Engineer: The target is a bacterial DUF2384 domain-containing protein: MTGARGVARILGGKAVLKREVRSLGDLQRLVANGLPVRTLDRTVEYVASSPREAVRLRDRLVPPATRKRRRQRLKPAESERVERLARVMALAEEVWESREDARQFLTTPHALLDGERPLDLAQSELGARRVEELLWRLEYSLPA

The starting design is a 94-residue minibinder: SEEERERRFKERMAGMNELLIARVRREAPGKSLAEIRALVEAARREVAREYAAETGVPLSEARAVLGSMQFQVLLHRGLRELHAELEARRRGER

Computed backbone of the complex, before any changes:
């Protein structure tokens, strides 16, 4: 199940979060308090197919000048963007059962998303919602 | 009904997936990863026609299944399972 545990793993797990995440409520509190700065790097490295792509994705989530001002924690809004990316990736990985295939899905334009790349859509709350809804439809449509 | 259409779509996905995976399983032993990739691509080109011939399903409907994202996901899952099966055979015995 994708759940809060899967998201936490992508964020860097207990080693990075310093907390056990067992529920959506746990995750919500971590985001509201500001995720550790390391979650940004861990998440983009998990999602990106190359170091260069990881840097570009990182810069889109938190601009470089802003990131340099972050000593220990991201601000809540930045943390929401990081968690959202991790959530979309966690669900994609569950559907495709492969990190590499999930990455391929996120970077490939899809007609069902008006020709947009899921990764680009996931940069906004509504776009990420559309990607998640597509992924849930795919999961429910598969044979048992 | 919509439920019936969904059931038929899933049935056709499963049948086409089984047909394609069975072919790859039969022909993969002794082949390199590159050769297996080529085998999979060849099997994809033929599976809709093959399934339509076996079942009487219209070829256009079988091709619609083949082109669907749902089928791509199902096939990738099946091929990963097959790869694990083939690797297990290579490491140990039967």
């Amino acid at each position: 199940m994708t759940g809060a545990r899967g998201v936490a793993r992508i964020l860097g797990g207990k080693a990075v979060l310093k907390r056990e995440v067992r529920s959506l409520g746990d995750l919500q509190r971590l985001v509201a308090n500001g995720l550790p700065v390391r979650t940004l790097d861990r998440t983009v490295e998990y999602v990106a197919s190359s170091p260069r792509e990881a840097v570009r994705l990182r810069d889109r989530l938190v601009p470089p000048a802003t990131r340099k001002r972050r000593r220990q924690r991201l601000k809540p809004a930045e943390s929401e963007r990081v968690e959202r990316l991790a959530r979309v990736m966690a669900l994609a990985e569950e559907v495709w059962e492969s990190r590499e295939d999930a990455r391929q899905f996120l970077t490939t334009p899809h007609a069902l998303l008006d020709g947009e790349r899921p990764l680009d859509l996931a940069q906004s709350e509504l776009g990420a919602r559309r990607v998640e809804e597509l992924l849930w439809r795919l999961e429910y449509s598969l044979p048992a | 009904s919509e439920e019936e259409r969904e059931r038929r779509f899933k049935e056709r996905m499963a049948g086409m997936n089984e047909l394609l995976i069975a072919r790859v399983r039969r022909e993969a032993p002794g082949k390199s990863l590159a050769e297996i990739r080529a085998l999979v691509e060849a099997a994809r080109r033929e599976v809709a026609r093959e399934y339509a011939a076996e079942t009487g399903v219209p070829l256009s409907e079988a091709r619609a299944v083949l082109g669907s994202m749902q089928f791509q996901v199902l096939l990738h899952r099946g091929l990963r399972e097959l790869h694990a099966e083939l690797e297990a055979r290579r490491r140990g015995e039967r």

How does it sit on the target?

Analyst: Mainly through helix 4. The binder's Met69, Gln70, Val73 and Leu74 cover a hydrophobic patch that includes target Val95, Trp96, Leu138, Leu142 and Pro143. Further along, its His76, Arg77 and Arg80 meet an acidic rim of target Glu97, Asp101 and Glu139. From helix 1, Lys10, Met13 and Ala14 rest against the target's C-terminal loop. Every structure and binding effect described here is a computed prediction, not a measurement.

Engineer: With that as the baseline, what about a mutant with glutamine in place of Met13, leucine in place of Gln70 and serine in place of Leu74?

Analyst: It ranks far worse, with no reliable placement on the target. In the baseline, Met13 and Leu74 lie against target Pro143, and Gln70 against target Leu138. Two polar replacements probably cover the proline poorly, though the three edits cannot be judged separately.

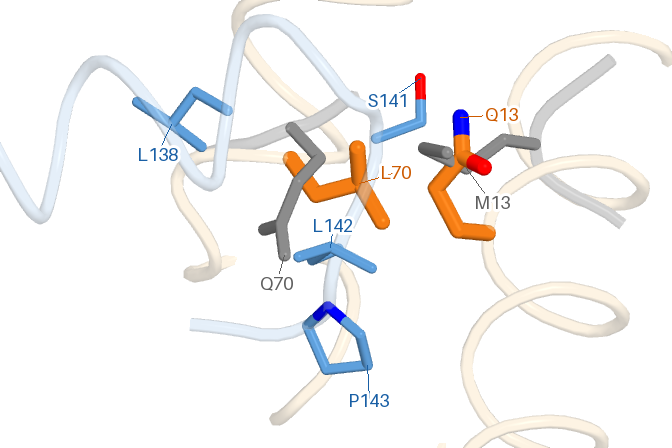
Leucine in place of Gln70 and glutamine in place of Met13 near target Leu138 and Pro143, with old side chains gray, new ones orange and target residues blue. These views use one predicted model apiece and draw its polar contacts as dashes; a bond that most other predictions lack is treated as absent in the text.

Engineer: And arginine in place of Lys10?

Analyst: By the model, that mutant is far less likely to bind. Lysine touches target Ser141, while arginine leaves the binder's position uncertain. The charge is unchanged, and that modest contact does not explain so large a drop.

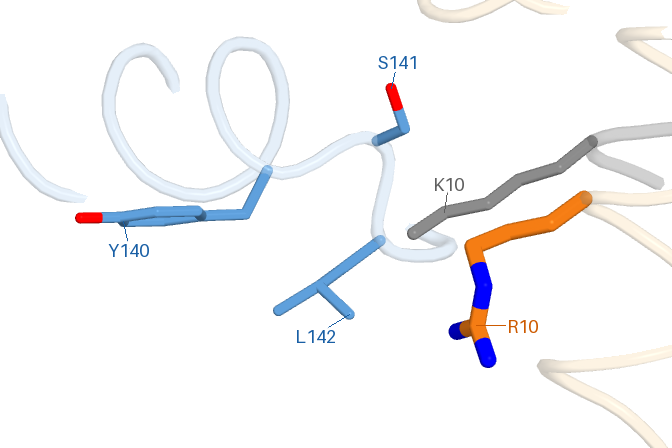
Arginine in place of Lys10, beside target Tyr140, Ser141 and Leu142.

Engineer: What does threonine in place of Val73 do?

Analyst: Predicted binding is far weaker, and no clear pose emerges. Valine nestles among target Val95, Trp96 and Leu142. Threonine has nearly the same shape but trades a methyl for a hydroxyl, which is probably costly to bury there.

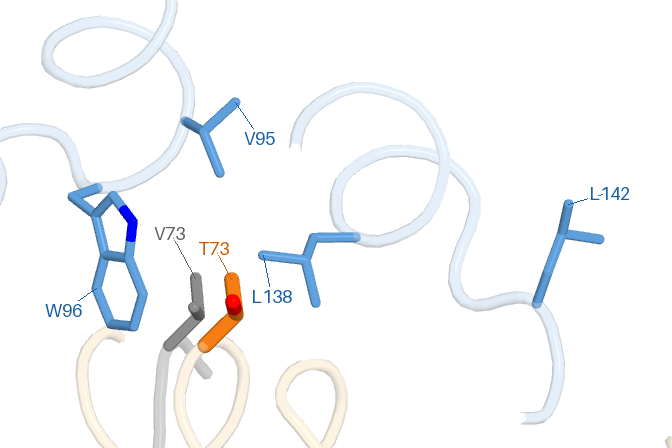
Threonine in place of Val73, among target Val95, Trp96, Leu138 and Leu142.

Engineer: How about methionine in place of Ala14, histidine in place of Met69 and asparagine in place of His76?

Analyst: Together they rank far worse, and their contacts cannot be trusted. The original residues meet target Pro143, the Phe105, His110 and Leu138 cluster, and Trp96 and Asp101, respectively. Crowding at the proline or added polarity on helix 4 could be responsible.

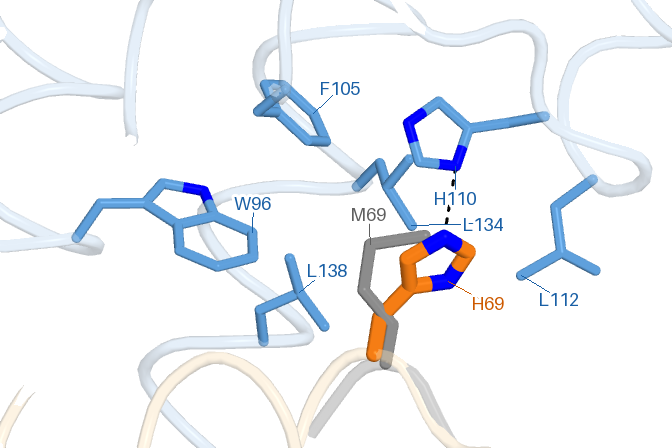
Histidine in place of Met69, near target Phe105, His110 and Leu138.

Engineer: Suppose the only edit is lysine in place of His76.

Analyst: The ranking stays about level, and the baseline stands. Lysine still touches target Trp96 and Asp101, turning a hydrogen bond to the aspartate into a salt bridge. Binder Arg80 gains a hydrogen bond to the target backbone while Arg77 leaves target Leu142, so the changes may cancel.

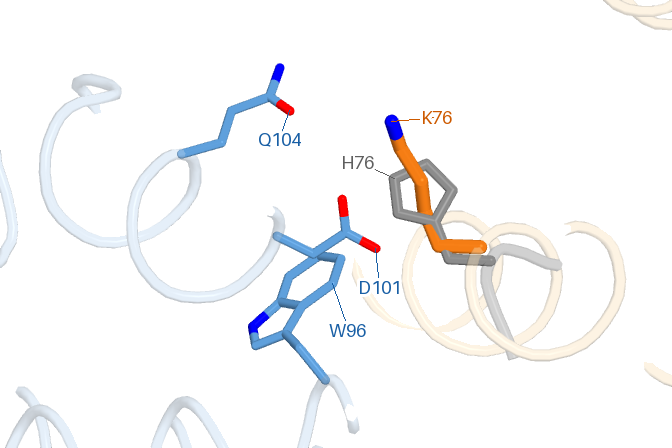
Lysine in place of His76, with target Trp96, Asp101 and Gln104.

Engineer: What of phenylalanine in place of Lys10, aspartate in place of Glu61 and leucine in place of Met69?

Analyst: Predicted binding is about the same, so none is kept. Position 10 shifts from target Ser141 to Pro143, and position 61, on helix 3, stays off the interface. Leu69 trades target Phe105 for Trp96 and Leu134. Elsewhere, salt bridges form to target Asp101 while the one to Glu139 disappears, so gains may mask losses.

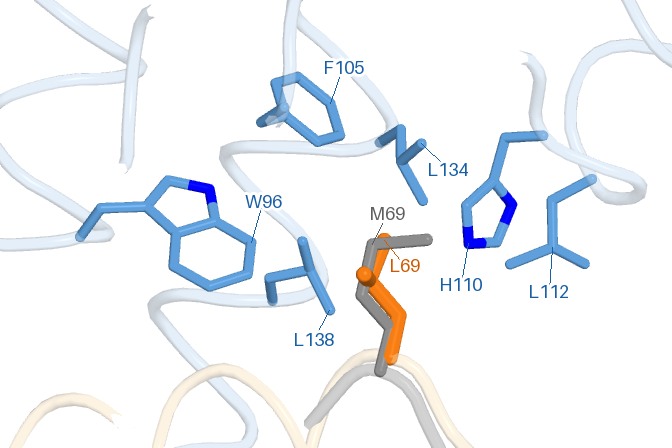
Leucine in place of Met69, near target Trp96, His110, Leu134 and Leu138.

Engineer: And arginine in place of Glu81, on helix 4?

Analyst: This mutant ranks better and becomes the baseline. The glutamate has no lasting contact, whereas arginine forms a salt bridge with target Glu97. Reversing a negative charge beside the acidic rim plausibly turns repulsion into attraction. Binder Arg37, on helix 2, also pairs with target Asp101.

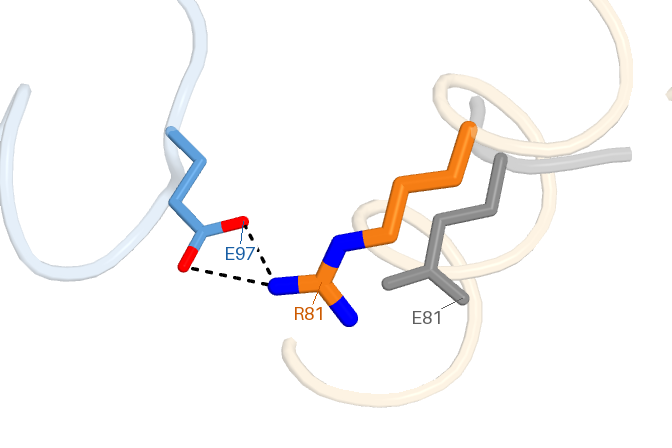
Arginine in place of Glu81, with target Glu97.

Engineer: How does tyrosine in place of Arg77 fare?

Analyst: It is predicted to bind far more weakly, with no settled pose. Arg77 bridges target Glu97 and Glu139 and donates a hydrogen bond to the backbone of target Val95. A rigid, neutral ring presumably cannot reproduce that network.

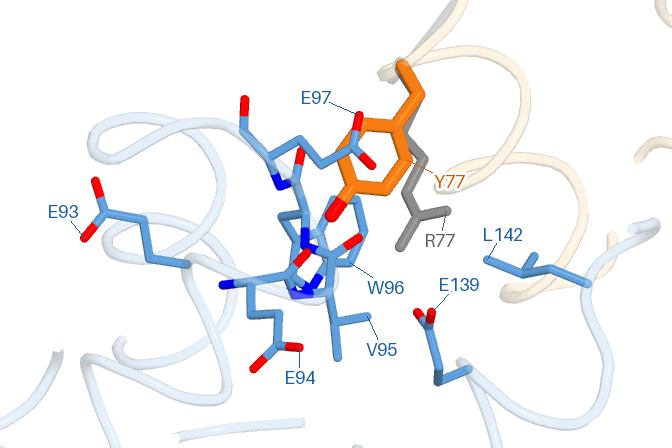
Tyrosine in place of Arg77, overlaid on the baseline pose near target Val95, Glu97 and Glu139.

Engineer: What about phenylalanine in place of Val73?

Analyst: The model makes binding far less likely and cannot place the binder reliably. Phenylalanine keeps the position hydrophobic, but the space valine occupies between target Val95, Trp96 and Leu142 seems too small for a ring.

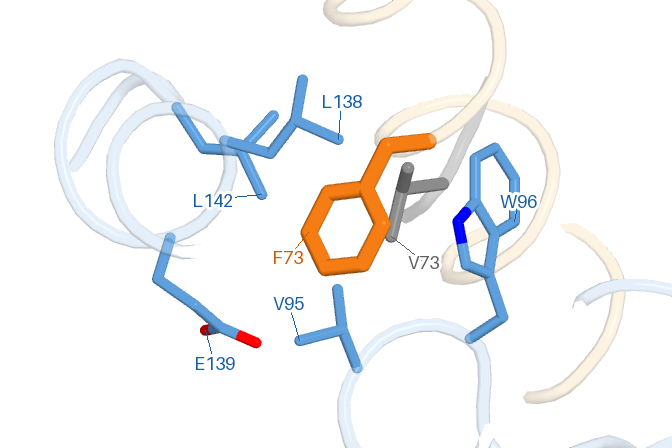
Phenylalanine in place of Val73, among target Val95, Trp96 and Leu142.

Engineer: Take valine in place of Met13, asparagine in place of Met69 and histidine in place of Arg81.

Analyst: That combination ranks far worse, and its pose is doubtful. It shortens a side chain on target Pro143, puts an amide where methionine meets target His110 and Leu138, and largely removes the charge facing target Glu97. Any of these could hurt.

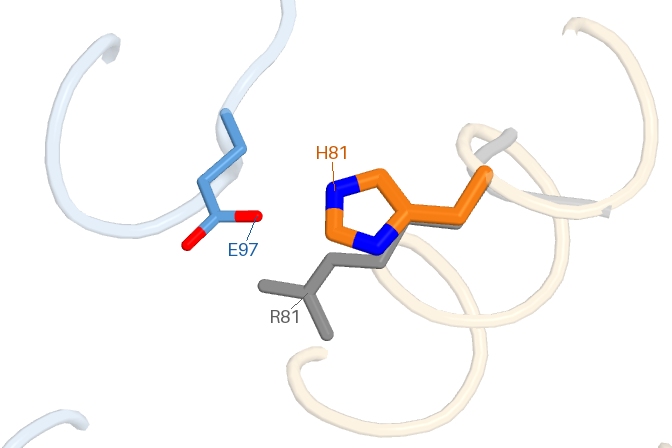
Histidine in place of Arg81, overlaid on the baseline pose near target Glu97.

Engineer: What happens with isoleucine in place of Glu6, on helix 1?

Analyst: Modelled binding hardly changes, so Glu6 stays. Isoleucine reaches target Tyr140, where glutamate has no steady partner. An extra hydrophobic contact at the edge of the site apparently adds little.

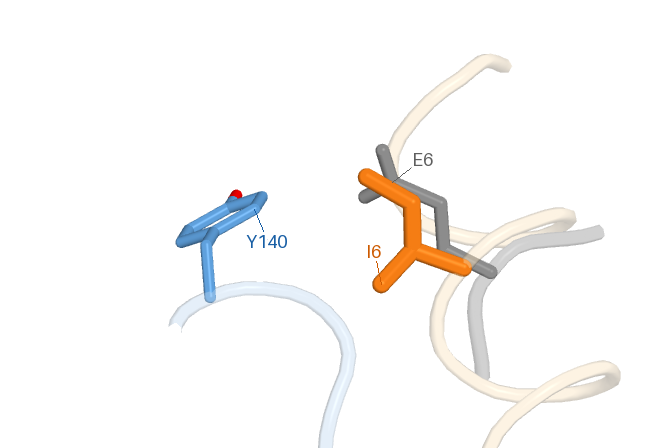
Isoleucine in place of Glu6, beside target Tyr140.

Engineer: And leucine in place of Met69, this time alone?

Analyst: It is predicted to bind more tightly, and the edit joins the baseline. Leucine keeps methionine's current contacts with target His110 and Leu138 and adds Trp96 and Phe105. Its branched, less flexible side chain may fit this hollow better. Its earlier companion edits, or the different baseline, may have hidden that benefit.

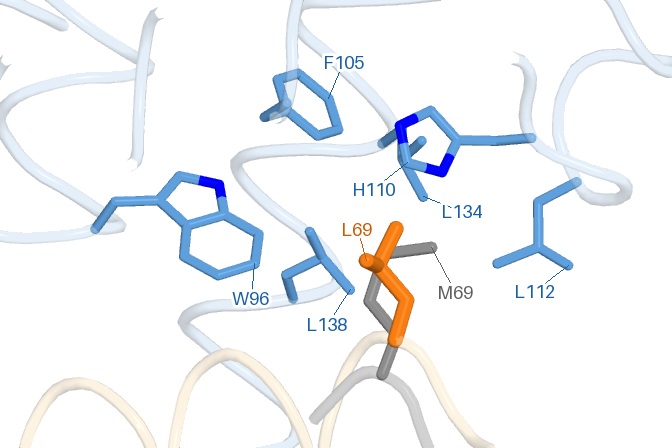
Leucine in place of Met69, with target Trp96, Phe105, His110 and Leu138.

Engineer: How about methionine in place of Arg12, alanine in place of Val40 and glutamate in place of Arg45?

Analyst: The mutant ranks better, and all three are carried forward. These positions, on helices 1 and 2, make no steady target contact before or after, and binder Leu69 even loses target Phe105. The contacts do not explain the gain; an effect on the binder's own fold is possible.

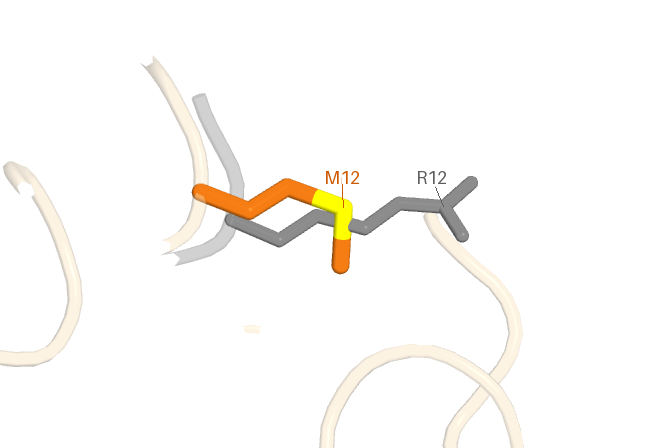
Methionine in place of Arg12, with no target residue near enough to draw.

Engineer: What does phenylalanine in place of Leu69 give?

Analyst: Far weaker predicted binding. The ring keeps leucine's contacts with target Trp96, His110 and Leu138 and adds Phe105, but binder Val73 loses target Val95 and Leu142. The extra bulk may prop the helix away from the patch one turn along.

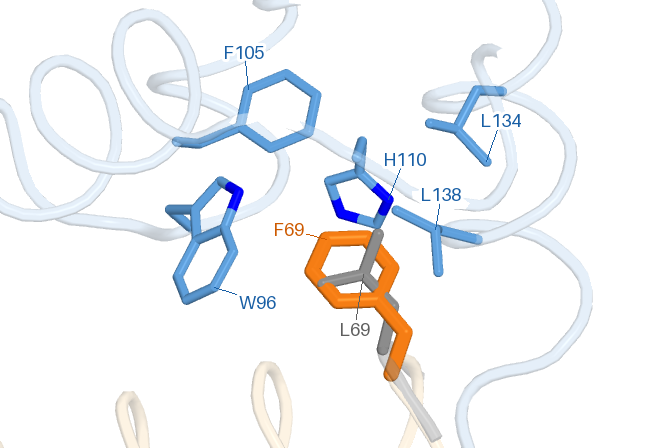
Phenylalanine in place of Leu69, with target Trp96, Phe105, His110 and Leu138.

Engineer: And methionine in place of Gln72, on the same helix?

Analyst: By the model, it is about as likely to bind, and the baseline keeps glutamine. Both side chains lean on target Trp96, which suggests that their similar length matters more here than polarity.

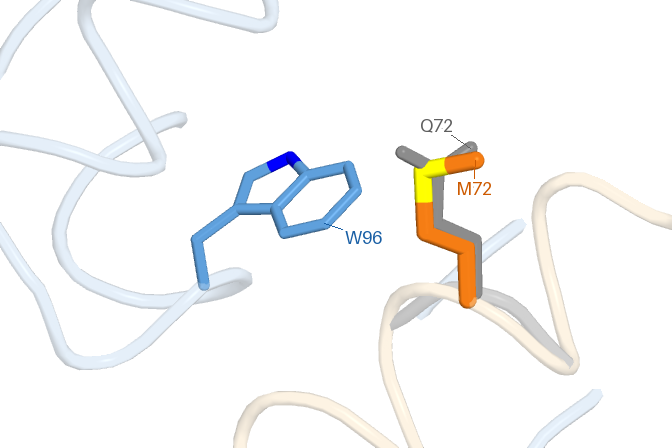
Methionine in place of Gln72, beside target Trp96.

Engineer: Consider glutamine in place of Lys10, lysine in place of Arg37 and alanine in place of Val73.

Analyst: They rank far worse. In this baseline, Lys10 hydrogen-bonds to the backbone of target Tyr140 and lies along Ser141, Leu142 and Pro143; glutamine only bonds to the Ser141 backbone. Lys37 preserves the bridge to target Asp101, but Ala73 falls short of target Val95. Binder Met13 and Ala14 also leave the proline, so both contact helices appear to loosen.

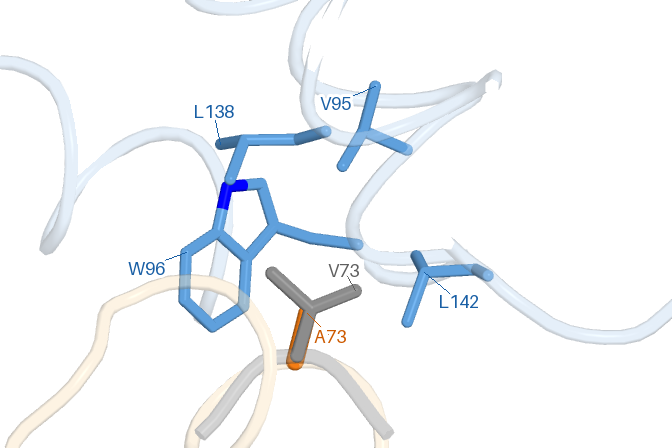
Alanine in place of Val73, among target Val95, Trp96 and Leu142.

Engineer: What about glutamate in place of Lys10, phenylalanine in place of Met13 and methionine in place of Arg80?

Analyst: Binding is far less likely, according to the model. Binder positions 10, 13 and 14 all let go of the target's C-terminal loop. Met80 touches target Glu97 and Ser98 but lacks arginine's salt bridge to Asp101 and hydrogen bond to the Trp96 backbone. With losses on both flanks, no single edit takes the blame.

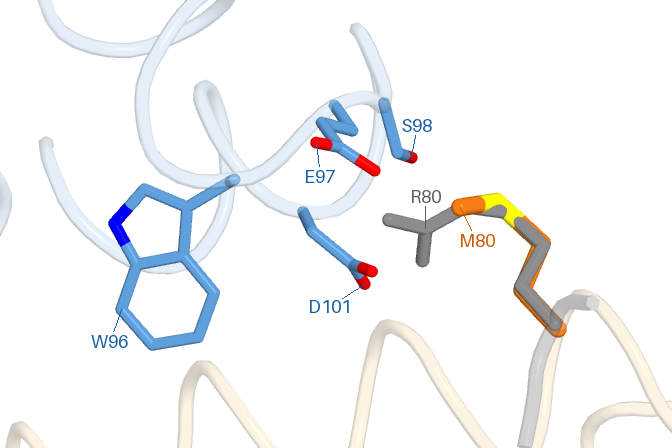
Methionine in place of Arg80, near target Trp96, Glu97, Ser98 and Asp101.

Engineer: How does tyrosine in place of Val73 compare?

Analyst: It ranks far worse. Tyrosine retains valine's partners, reaches target Leu138, and hydrogen-bonds to target Glu139 and the Val95 backbone. However, binder Arg77 loses its own bond to that backbone, Gln70 loses target Leu138, and Lys10 loses target Leu142. The ring seems to gain contacts by displacing its neighbours.

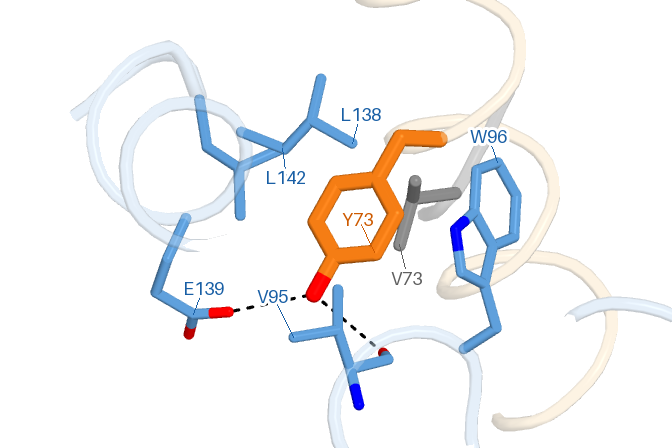
Tyrosine in place of Val73, with target Val95, Trp96, Leu138 and Glu139.

Engineer: And asparagine in place of Glu6, leucine in place of Ala14 and methionine in place of Arg77?

Analyst: That mutant is predicted to bind far more weakly and has no dependable pose. Glu6 has no steady contact to lose, but leucine may crowd target Pro143 where alanine fits, and methionine cannot form arginine's salt bridges to target Glu97 and Glu139.

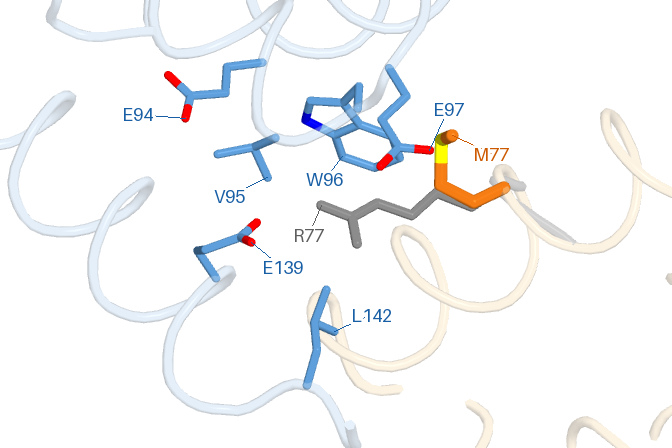
Methionine in place of Arg77, overlaid on the baseline pose near target Val95, Glu97 and Glu139.

Engineer: Which design comes out best overall?

Analyst: The one with methionine in place of Arg12, alanine in place of Val40, glutamate in place of Arg45, leucine in place of Met69 and arginine in place of Glu81. It ranks far better than the start, with a confidently predicted interface: SEEERERRFKEMMAGMNELLIARVRREAPGKSLAEIRALAEAAREEVAREYAAETGVPLSEARAVLGSLQFQVLLHRGLRRLHAELEARRRGER

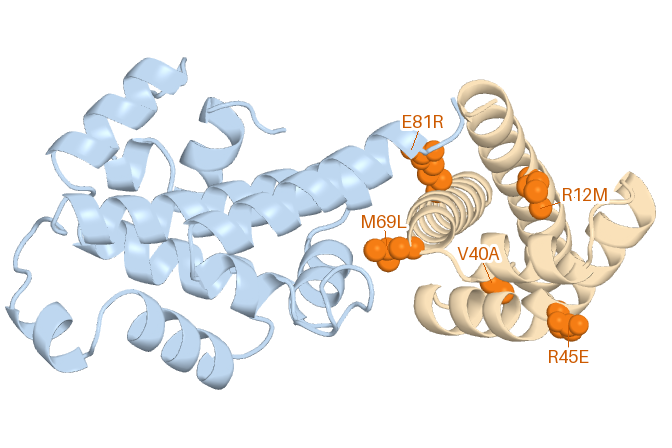
The final complex, with the target pale blue, the binder pale orange and side chains that differ from the start as orange spheres.

Engineer: So what does this target want from a binder?

Analyst: The predictions favor closely sized aliphatic side chains on helix 4: leucine at 69 against target Trp96, His110 and Leu138, and valine at 73 against target Val95, Trp96 and Leu142. Around them, they favor positive charge, with binder Arg37, Arg77, Arg80 and Arg81 facing target Glu97, Asp101 and Glu139. Binder position 72 accepts glutamine or methionine, and 76 histidine or lysine. On helix 1, they favor keeping Lys10, Met13 and Ala14 against the target's C-terminal loop, though the evidence for 13 and 14, as for 37 and 80, comes only from contacts and combined edits.

They disfavor aromatic rings at binder positions 69, 73 and 77, threonine at 73 and arginine at 10. Above all, they argue against enlarging a central side chain for extra contacts at the expense of its neighbours' fit.